# Tuning a minibinder against a DUF1493 family protein

The surface this binder covered was a mostly helical patch on a DUF1493 family protein, with hydrophobic side chains set among serines, glutamines and positively charged residues. The 93-residue minibinder met it with helices 2, 4 and 5 and the loop between the last two.

Target sequence: MSRISLATATPTTSLALVKFLHQRLGLSLSAAQGYLRRGAEGFFYSAKLFHNDHVQREQELRDILAFFNSAQVPLLIVETDPDEEWNGVAPEPLQDCTMPQEHLFNLLQAHEEGYQ

Starting binder: GIDEKIAKAEEAIELAKKIAAGEGTVDTYDRLAEILDFALNNQVGEDHPELKALLDSIPDHLMSAEEERAFMEELVKKFEQILADLKAKKAAQ

Every structure and outcome here was computed, and nothing was measured in a lab. Each trial made one or more substitutions in the running best, initially the starting binder.

## Trial 1: I58P

The binder's loop residue Ile58 lay against the target's Leu15, Ala16 and Lys19, its backbone hydrogen-bonding to that lysine. Relative to the running best, I58P lowered predicted affinity.

Pro58 only grazed the target's Gln23, and Lys19 lost its bonds to binder Asp56 and Asp60, turning to the backbone of Leu54 and Leu55. Proline's rigid ring probably reshaped the loop.

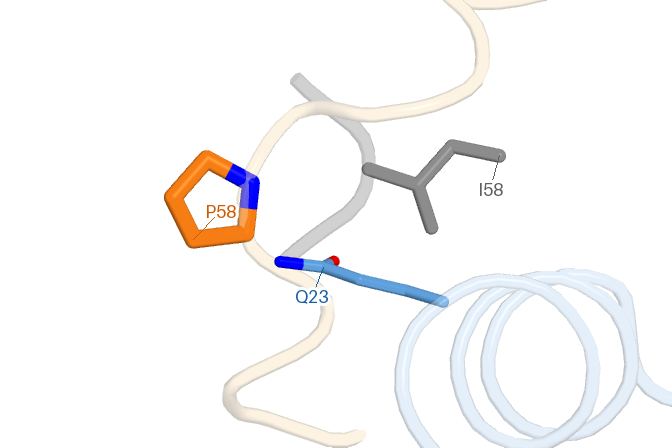
I58P near target Gln23, with the old binder overlaid on the new pose, the old side chain gray, the new orange and the target blue. Dashes in these pictures mark polar contacts in a single prediction; the description keeps to bonds found in a majority of the models.

## Trial 2: Y29Q/D37I/I58V

Besides Ile58, this trial changed Tyr29, which brushed the target's Gln33, and Asp37, which hydrogen-bonded to target Ser28, Ser30 and the Leu29–Ser30 backbone. With these substitutions, the target was predicted to be held much more weakly.

The binder shifted. Gln29 skimmed target Thr13, Val58 lost Leu15, and Ile37 packed without hydrogen bonding. Losing those bonds may have mattered, though no substitution was isolated.

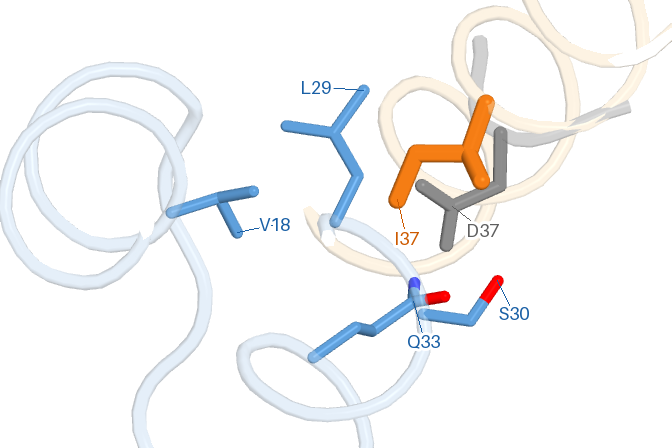
D37I beside target Val18, Leu29, Ser30 and Gln33, with the old binder overlaid on the new pose.

## Trial 3: E34A/D37E/M63D

Asp37 changed alongside Glu34, which grazed the target's Ser30, and Met63, which rested on its Leu15. The computed verdict was greatly weakened binding.

No reliable complex emerged. Either lengthening the acid at 37 or placing charge beside a leucine could have contributed.

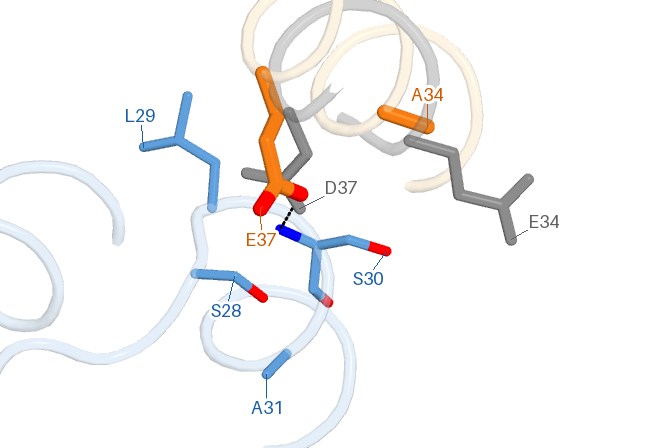
D37E and E34A near target Ser28, Leu29, Ser30 and Ala31.

## Trial 4: H61L

The binder's loop residue His61 made only glancing contact with target Ala16. In this binder, H61L sharply reduced predicted binding.

The binder could not be placed with confidence, which so faint an original contact did not explain.

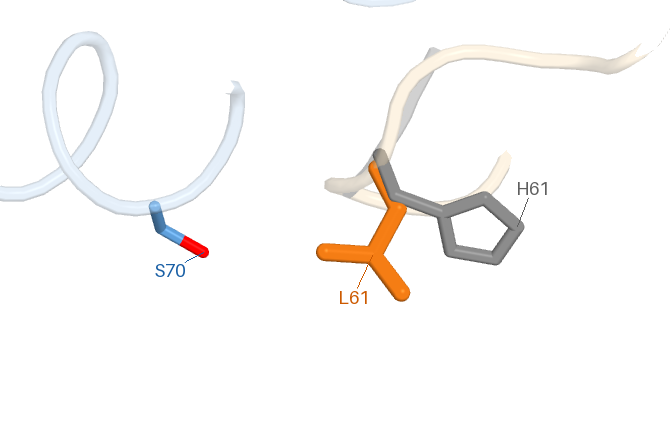
H61L near target Ser70.

## Trial 5: D56Y

Asp56, on helix 4, hydrogen-bonded to the target's Gln23 and, through its backbone, to Lys19. The D56Y binder was predicted to bind more weakly than the running best.

Tyr56 packed against target His22 and Gln23 and hydrogen-bonded to His22, but both original bonds vanished. The ring's new contacts apparently did not make up for them.

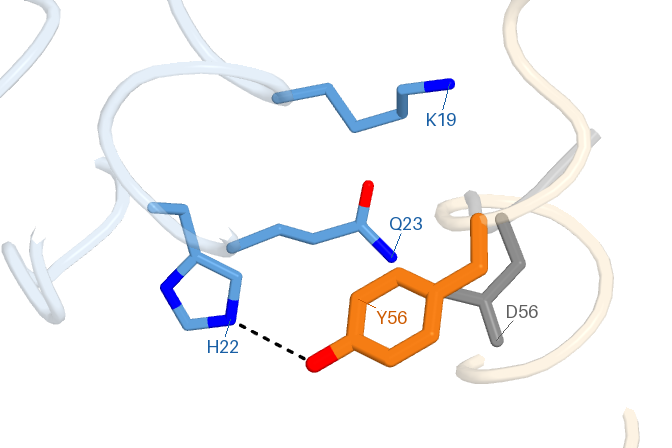
D56Y with target Lys19, His22 and Gln23.

## Trial 6: H61E

His61, at the edge of target Ala16, became an acid. With H61E in place, the modelled binder plausibly bound worse.

Glu61 brushed target Ala16 and Phe67, and binder Asp60 settled against Phe67. The contacts offered no clear cause, but the cost of both leucine and glutamate suggested that histidine supported the loop's shape.

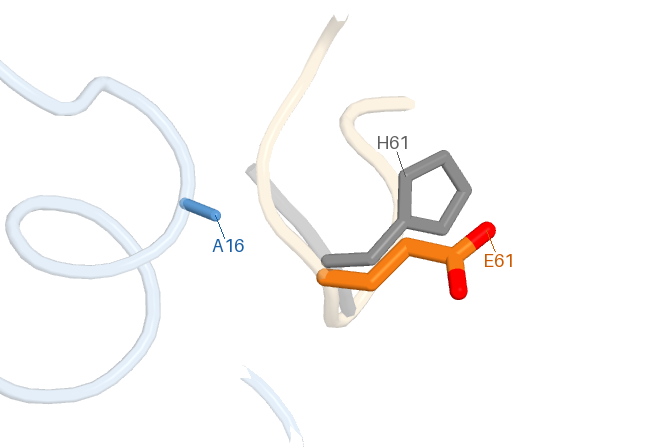
H61E beside target Ala16.

## Trial 7: L62Y

Leu62, in the same loop, leaned on the target's Val73. Against the running best, L62Y lowered computed affinity.

Tyr62 left Val73 and only skimmed target Ala71, while binder Asp60 met Phe67. The larger ring probably fitted this small hydrophobic spot poorly.

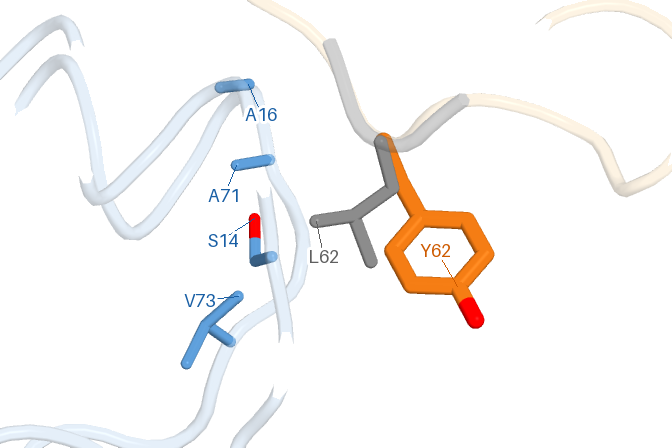
L62Y among target Ser14, Ala16, Ala71 and Val73.

## Trial 8: A33I/D60G/E68R

The binder's Ala33 sat against target Leu29, Ser30 and Gln33; Asp60 formed a salt bridge with Lys19, and Glu68 grazed Leu15. Adopting all three substitutions was expected to loosen the hold on the target considerably.

Ile33 reached Leu15 but left Ser30, Gly60 gave up the salt bridge, and Arg68 found no stable partner. Binder Met63 and Met72 also came off Leu15. These losses likely added up, but blame could not be apportioned.

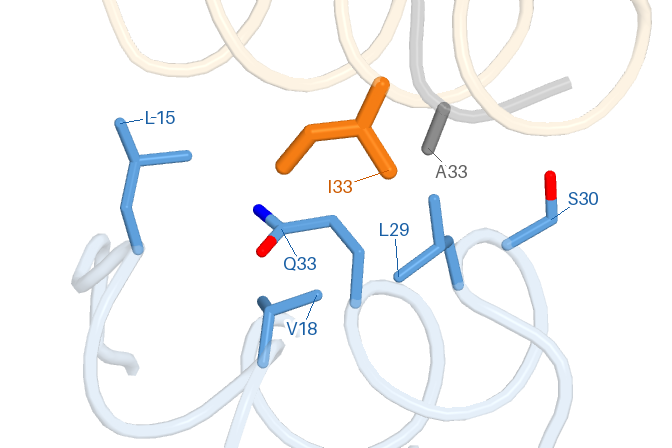
A33I among target Leu15, Val18, Leu29, Ser30 and Gln33.

## Trial 9: E34Q

Glu34, on helix 2, lightly touched target Ser30. The prediction for E34Q was essentially unchanged binding.

Gln34 made the same faint contact, suggesting that the charge mattered little. The running best kept glutamate.

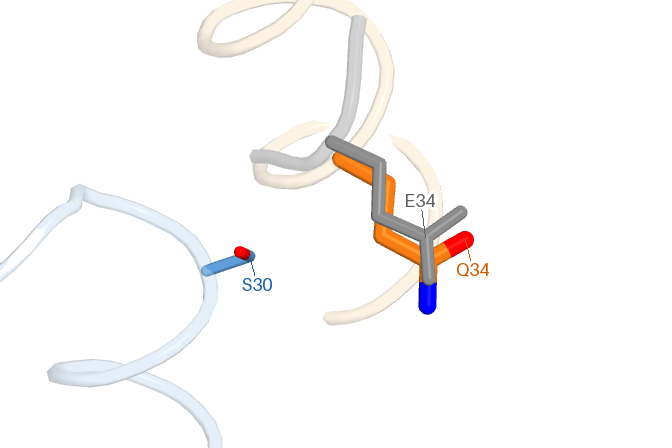
E34Q beside target Ser30.

## Trial 10: Y29F/L55I/D60Y

The binder's Tyr29 brushed target Gln33, Leu55 grazed Lys19 and Leu29, and Asp60 paired with Lys19. Together, the substitutions greatly reduced predicted binding.

Phe29 packed against target Thr13, and Ile55 stayed peripheral. Tyr60 lay against target Lys19, Phe20 and Phe67 and hydrogen-bonded to Gln23. As in trial 8, the missing salt bridge was a suspect, though never tested alone.

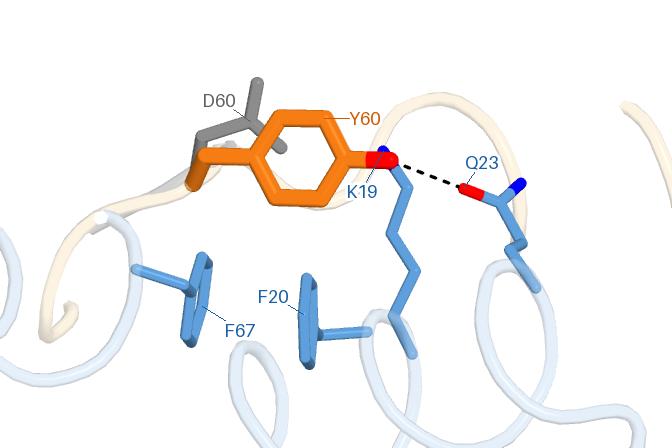
D60Y with target Lys19, Phe20, Gln23 and Phe67.

## Trial 11: A33P/D37N/I58L

Binder Ala33 and Asp37 both met the target around Leu29 and Ser30, while Ile58 covered Leu15, Ala16 and Lys19. This variant was predicted to bind far more weakly than the running best.

It yielded no trustworthy pose. Proline can disrupt a helix and asparagine removes aspartate's charge, but the effects could not be separated.

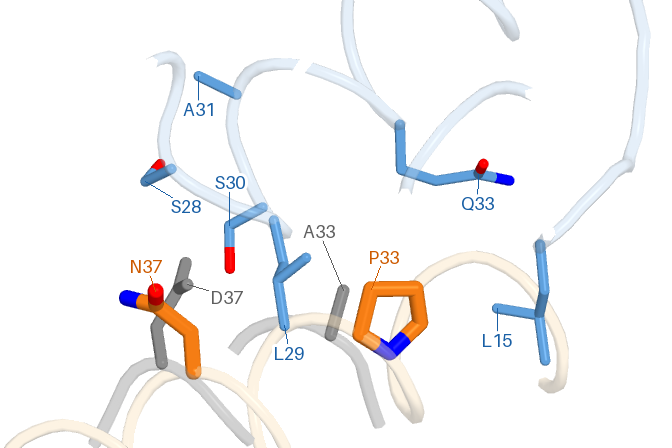
D37N and A33P near target Leu15, Ser28, Leu29, Ser30, Ala31 and Gln33.

## Trial 12: D37K

This time Asp37, with its hydrogen bonds to the target's Ser28–Ser30 stretch, changed alone. With D37K in place, modelled binding looked much worse.

No convincing complex formed. The exposed backbone NH groups at the start of a helix suit a short carboxylate, and lysine could not accept their hydrogen bonds.

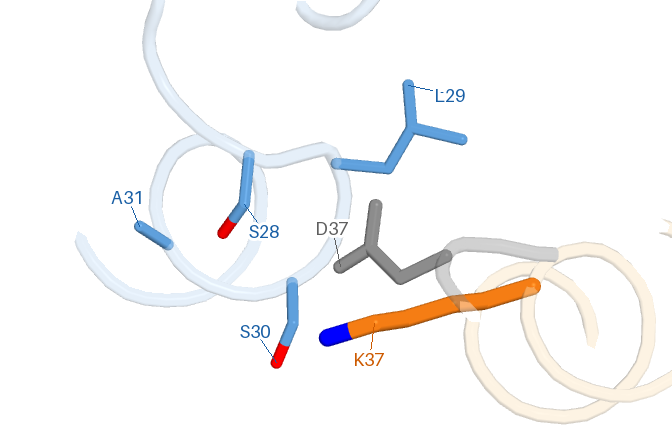
D37K near target Ser28, Leu29, Ser30 and Ala31.

## Trial 13: L36A

Leu36, on helix 2, packed against the target's Leu29. Compared with the running best, L36A lowered predicted affinity steeply.

Ala36 scarcely reached Leu29. Trimming the side chain probably left a hydrophobic gap, and may also have loosened the binder's own core.

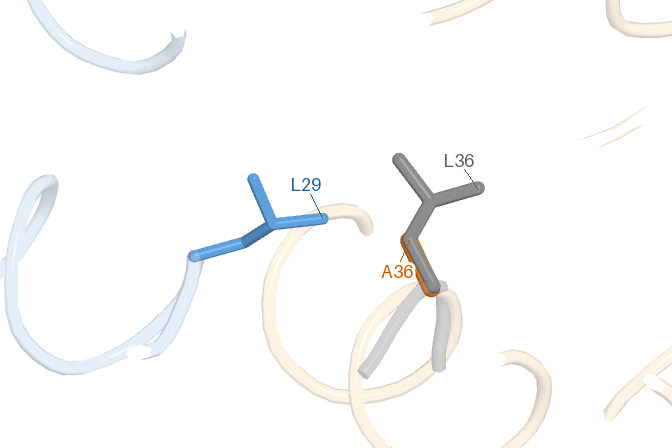
L36A facing target Leu29.

## Trial 14: D37Q

Asp37, bonded to the target's serines and backbone, became a longer, neutral amide. With D37Q, the expected hold on the target was far weaker.

The pose was again uncertain. Every replacement here, even glutamate and asparagine within combinations, was consistent with a site needing both aspartate's short reach and its charge.

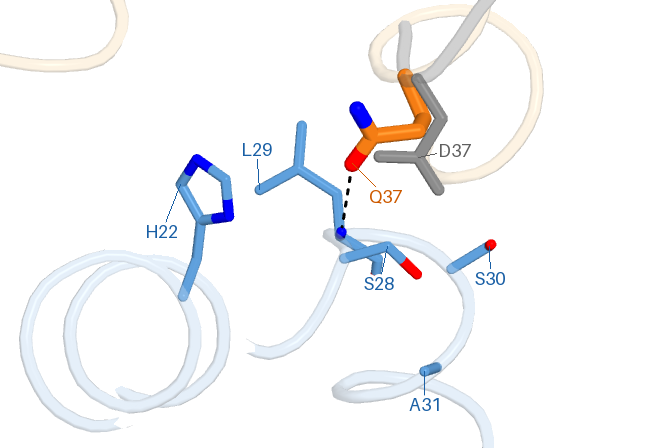
D37Q near target His22, Ser28, Leu29, Ser30 and Ala31.

## Trial 15: I58E

Ile58, resting on target Leu15, Ala16 and Lys19, was exchanged for an acid. The computed result was severely weakened binding.

No dependable pose was found. Despite the nearby lysine, this spot seemed to need hydrophobic packing, which proline had also failed to supply.

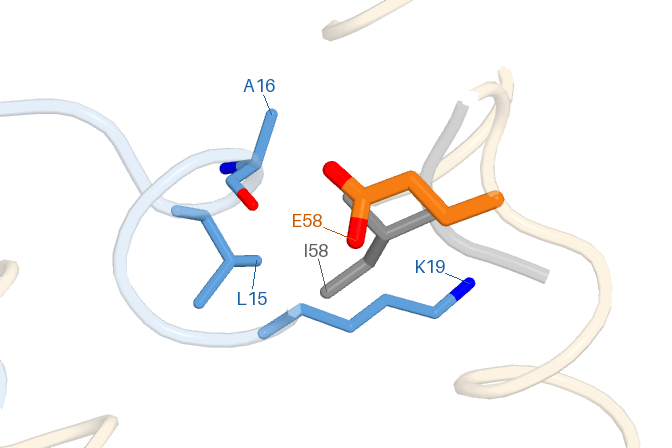
I58E near target Leu15, Ala16 and Lys19.

## Trial 16: A33F

The binder's small Ala33 touched target Leu29, Ser30 and Gln33. In this binder, A33F boosted predicted binding, and it was carried forward in the new running best.

Phe33 kept those contacts and extended to target Leu15 and Val18, while binder Glu68 closed on Leu15. The ring probably filled hydrophobic space that alanine left empty. Trial 8's isoleucine had not reached Val18, though its companion substitutions clouded the comparison.

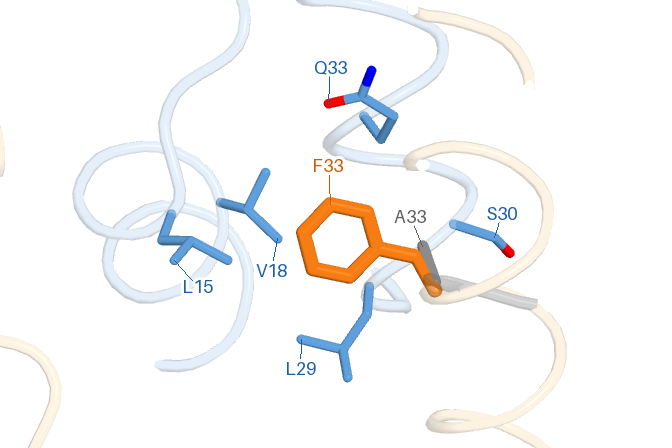
A33F among target Leu15, Val18, Leu29, Ser30 and Gln33.

## Trial 17: E34P/L55T/D56E

The binder's Glu34 grazed target Ser30, Leu55 skimmed Lys19 and Leu29, and Asp56 bonded to Lys19 and Gln23. This variant was predicted to bind much more weakly than the A33F running best.

Pro34 pressed against Ser30, Thr55 lost Leu29, and Glu56 kept only the backbone bond to Lys19. Helix strain from proline or the missing Gln23 bond might each have contributed.

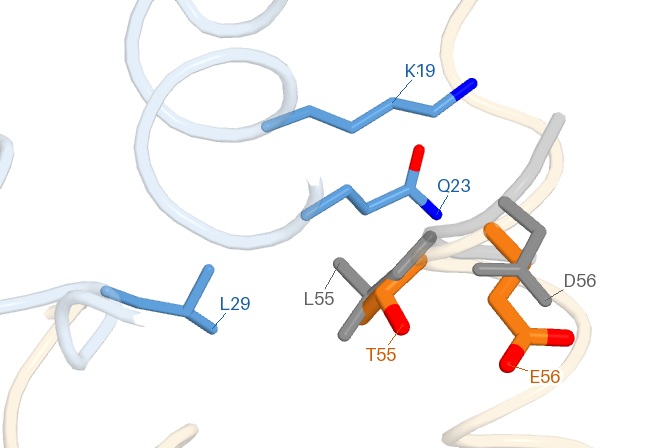
D56E and L55T with target Lys19, Gln23 and Leu29.

## Trial 18: V26A/D30Y/F71W

The binder's Val26 lay against target Arg37, Asp30 salt-bridged that arginine and hydrogen-bonded to Gln33, and Phe71 rested on Leu15. With the three substitutions in place, modelled binding improved, and all were kept.

Tyr30 spread across target Ser30, Gln33, Gly34 and Arg37, while binder Asp27 took over the salt bridge. Ala26 still met Arg37 and gained a backbone hydrogen bond to Gln33, and Trp71 stayed on Leu15. Binder Tyr29 and Glu34 also packed closer. Broader coverage probably helped, but no single substitution could be credited.

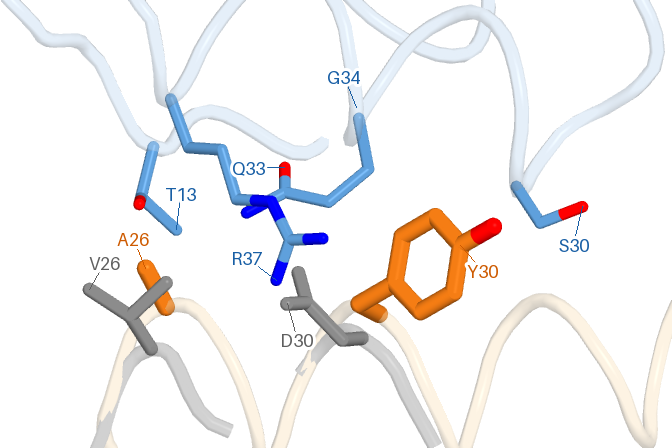
D30Y and V26A with target Thr13, Ser30, Gln33, Gly34 and Arg37.

## What this target wants

The best design overall carried V26A/D30Y/A33F/F71W. Its interface was confidently modelled, and its predicted binding was far better than the starting binder's.

Final binder: GIDEKIAKAEEAIELAKKIAAGEGTADTYYRLFEILDFALNNQVGEDHPELKALLDSIPDHLMSAEEERAWMEELVKKFEQILADLKAKKAAQ

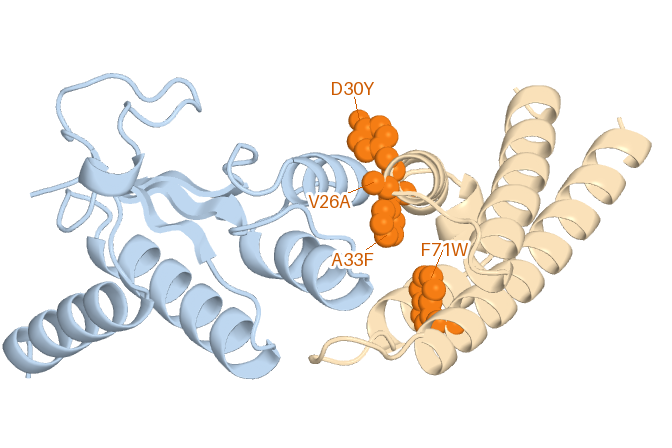
The final complex, with the target pale blue, the binder pale orange and the substituted side chains as orange spheres.

The predictions favored a hydrophobic center over the target's Leu15, Val18 and Leu29, built from an aromatic ring at binder position 33, leucine at 36 and isoleucine at 58. The binder's Met63, Trp71 and Met72 further covered Leu15, and Leu62 suited target Val73.

Around that center, they favored aspartate at binder position 37 for the target's Ser28–Ser30 stretch, at 56 for Gln23 and, less certainly, at 60 for Lys19. Near target Arg37, the binder's Ala26, Tyr30 and Asp27 worked as a group, in a design that also introduced Trp71. Position 34 tolerated glutamine.

The predictions argued against replacing the binder's Asp37, shrinking Leu36, putting proline or an acid at 58, or putting tyrosine at 56 or 62. They also favored leaving His61 alone, however little of the target it touched.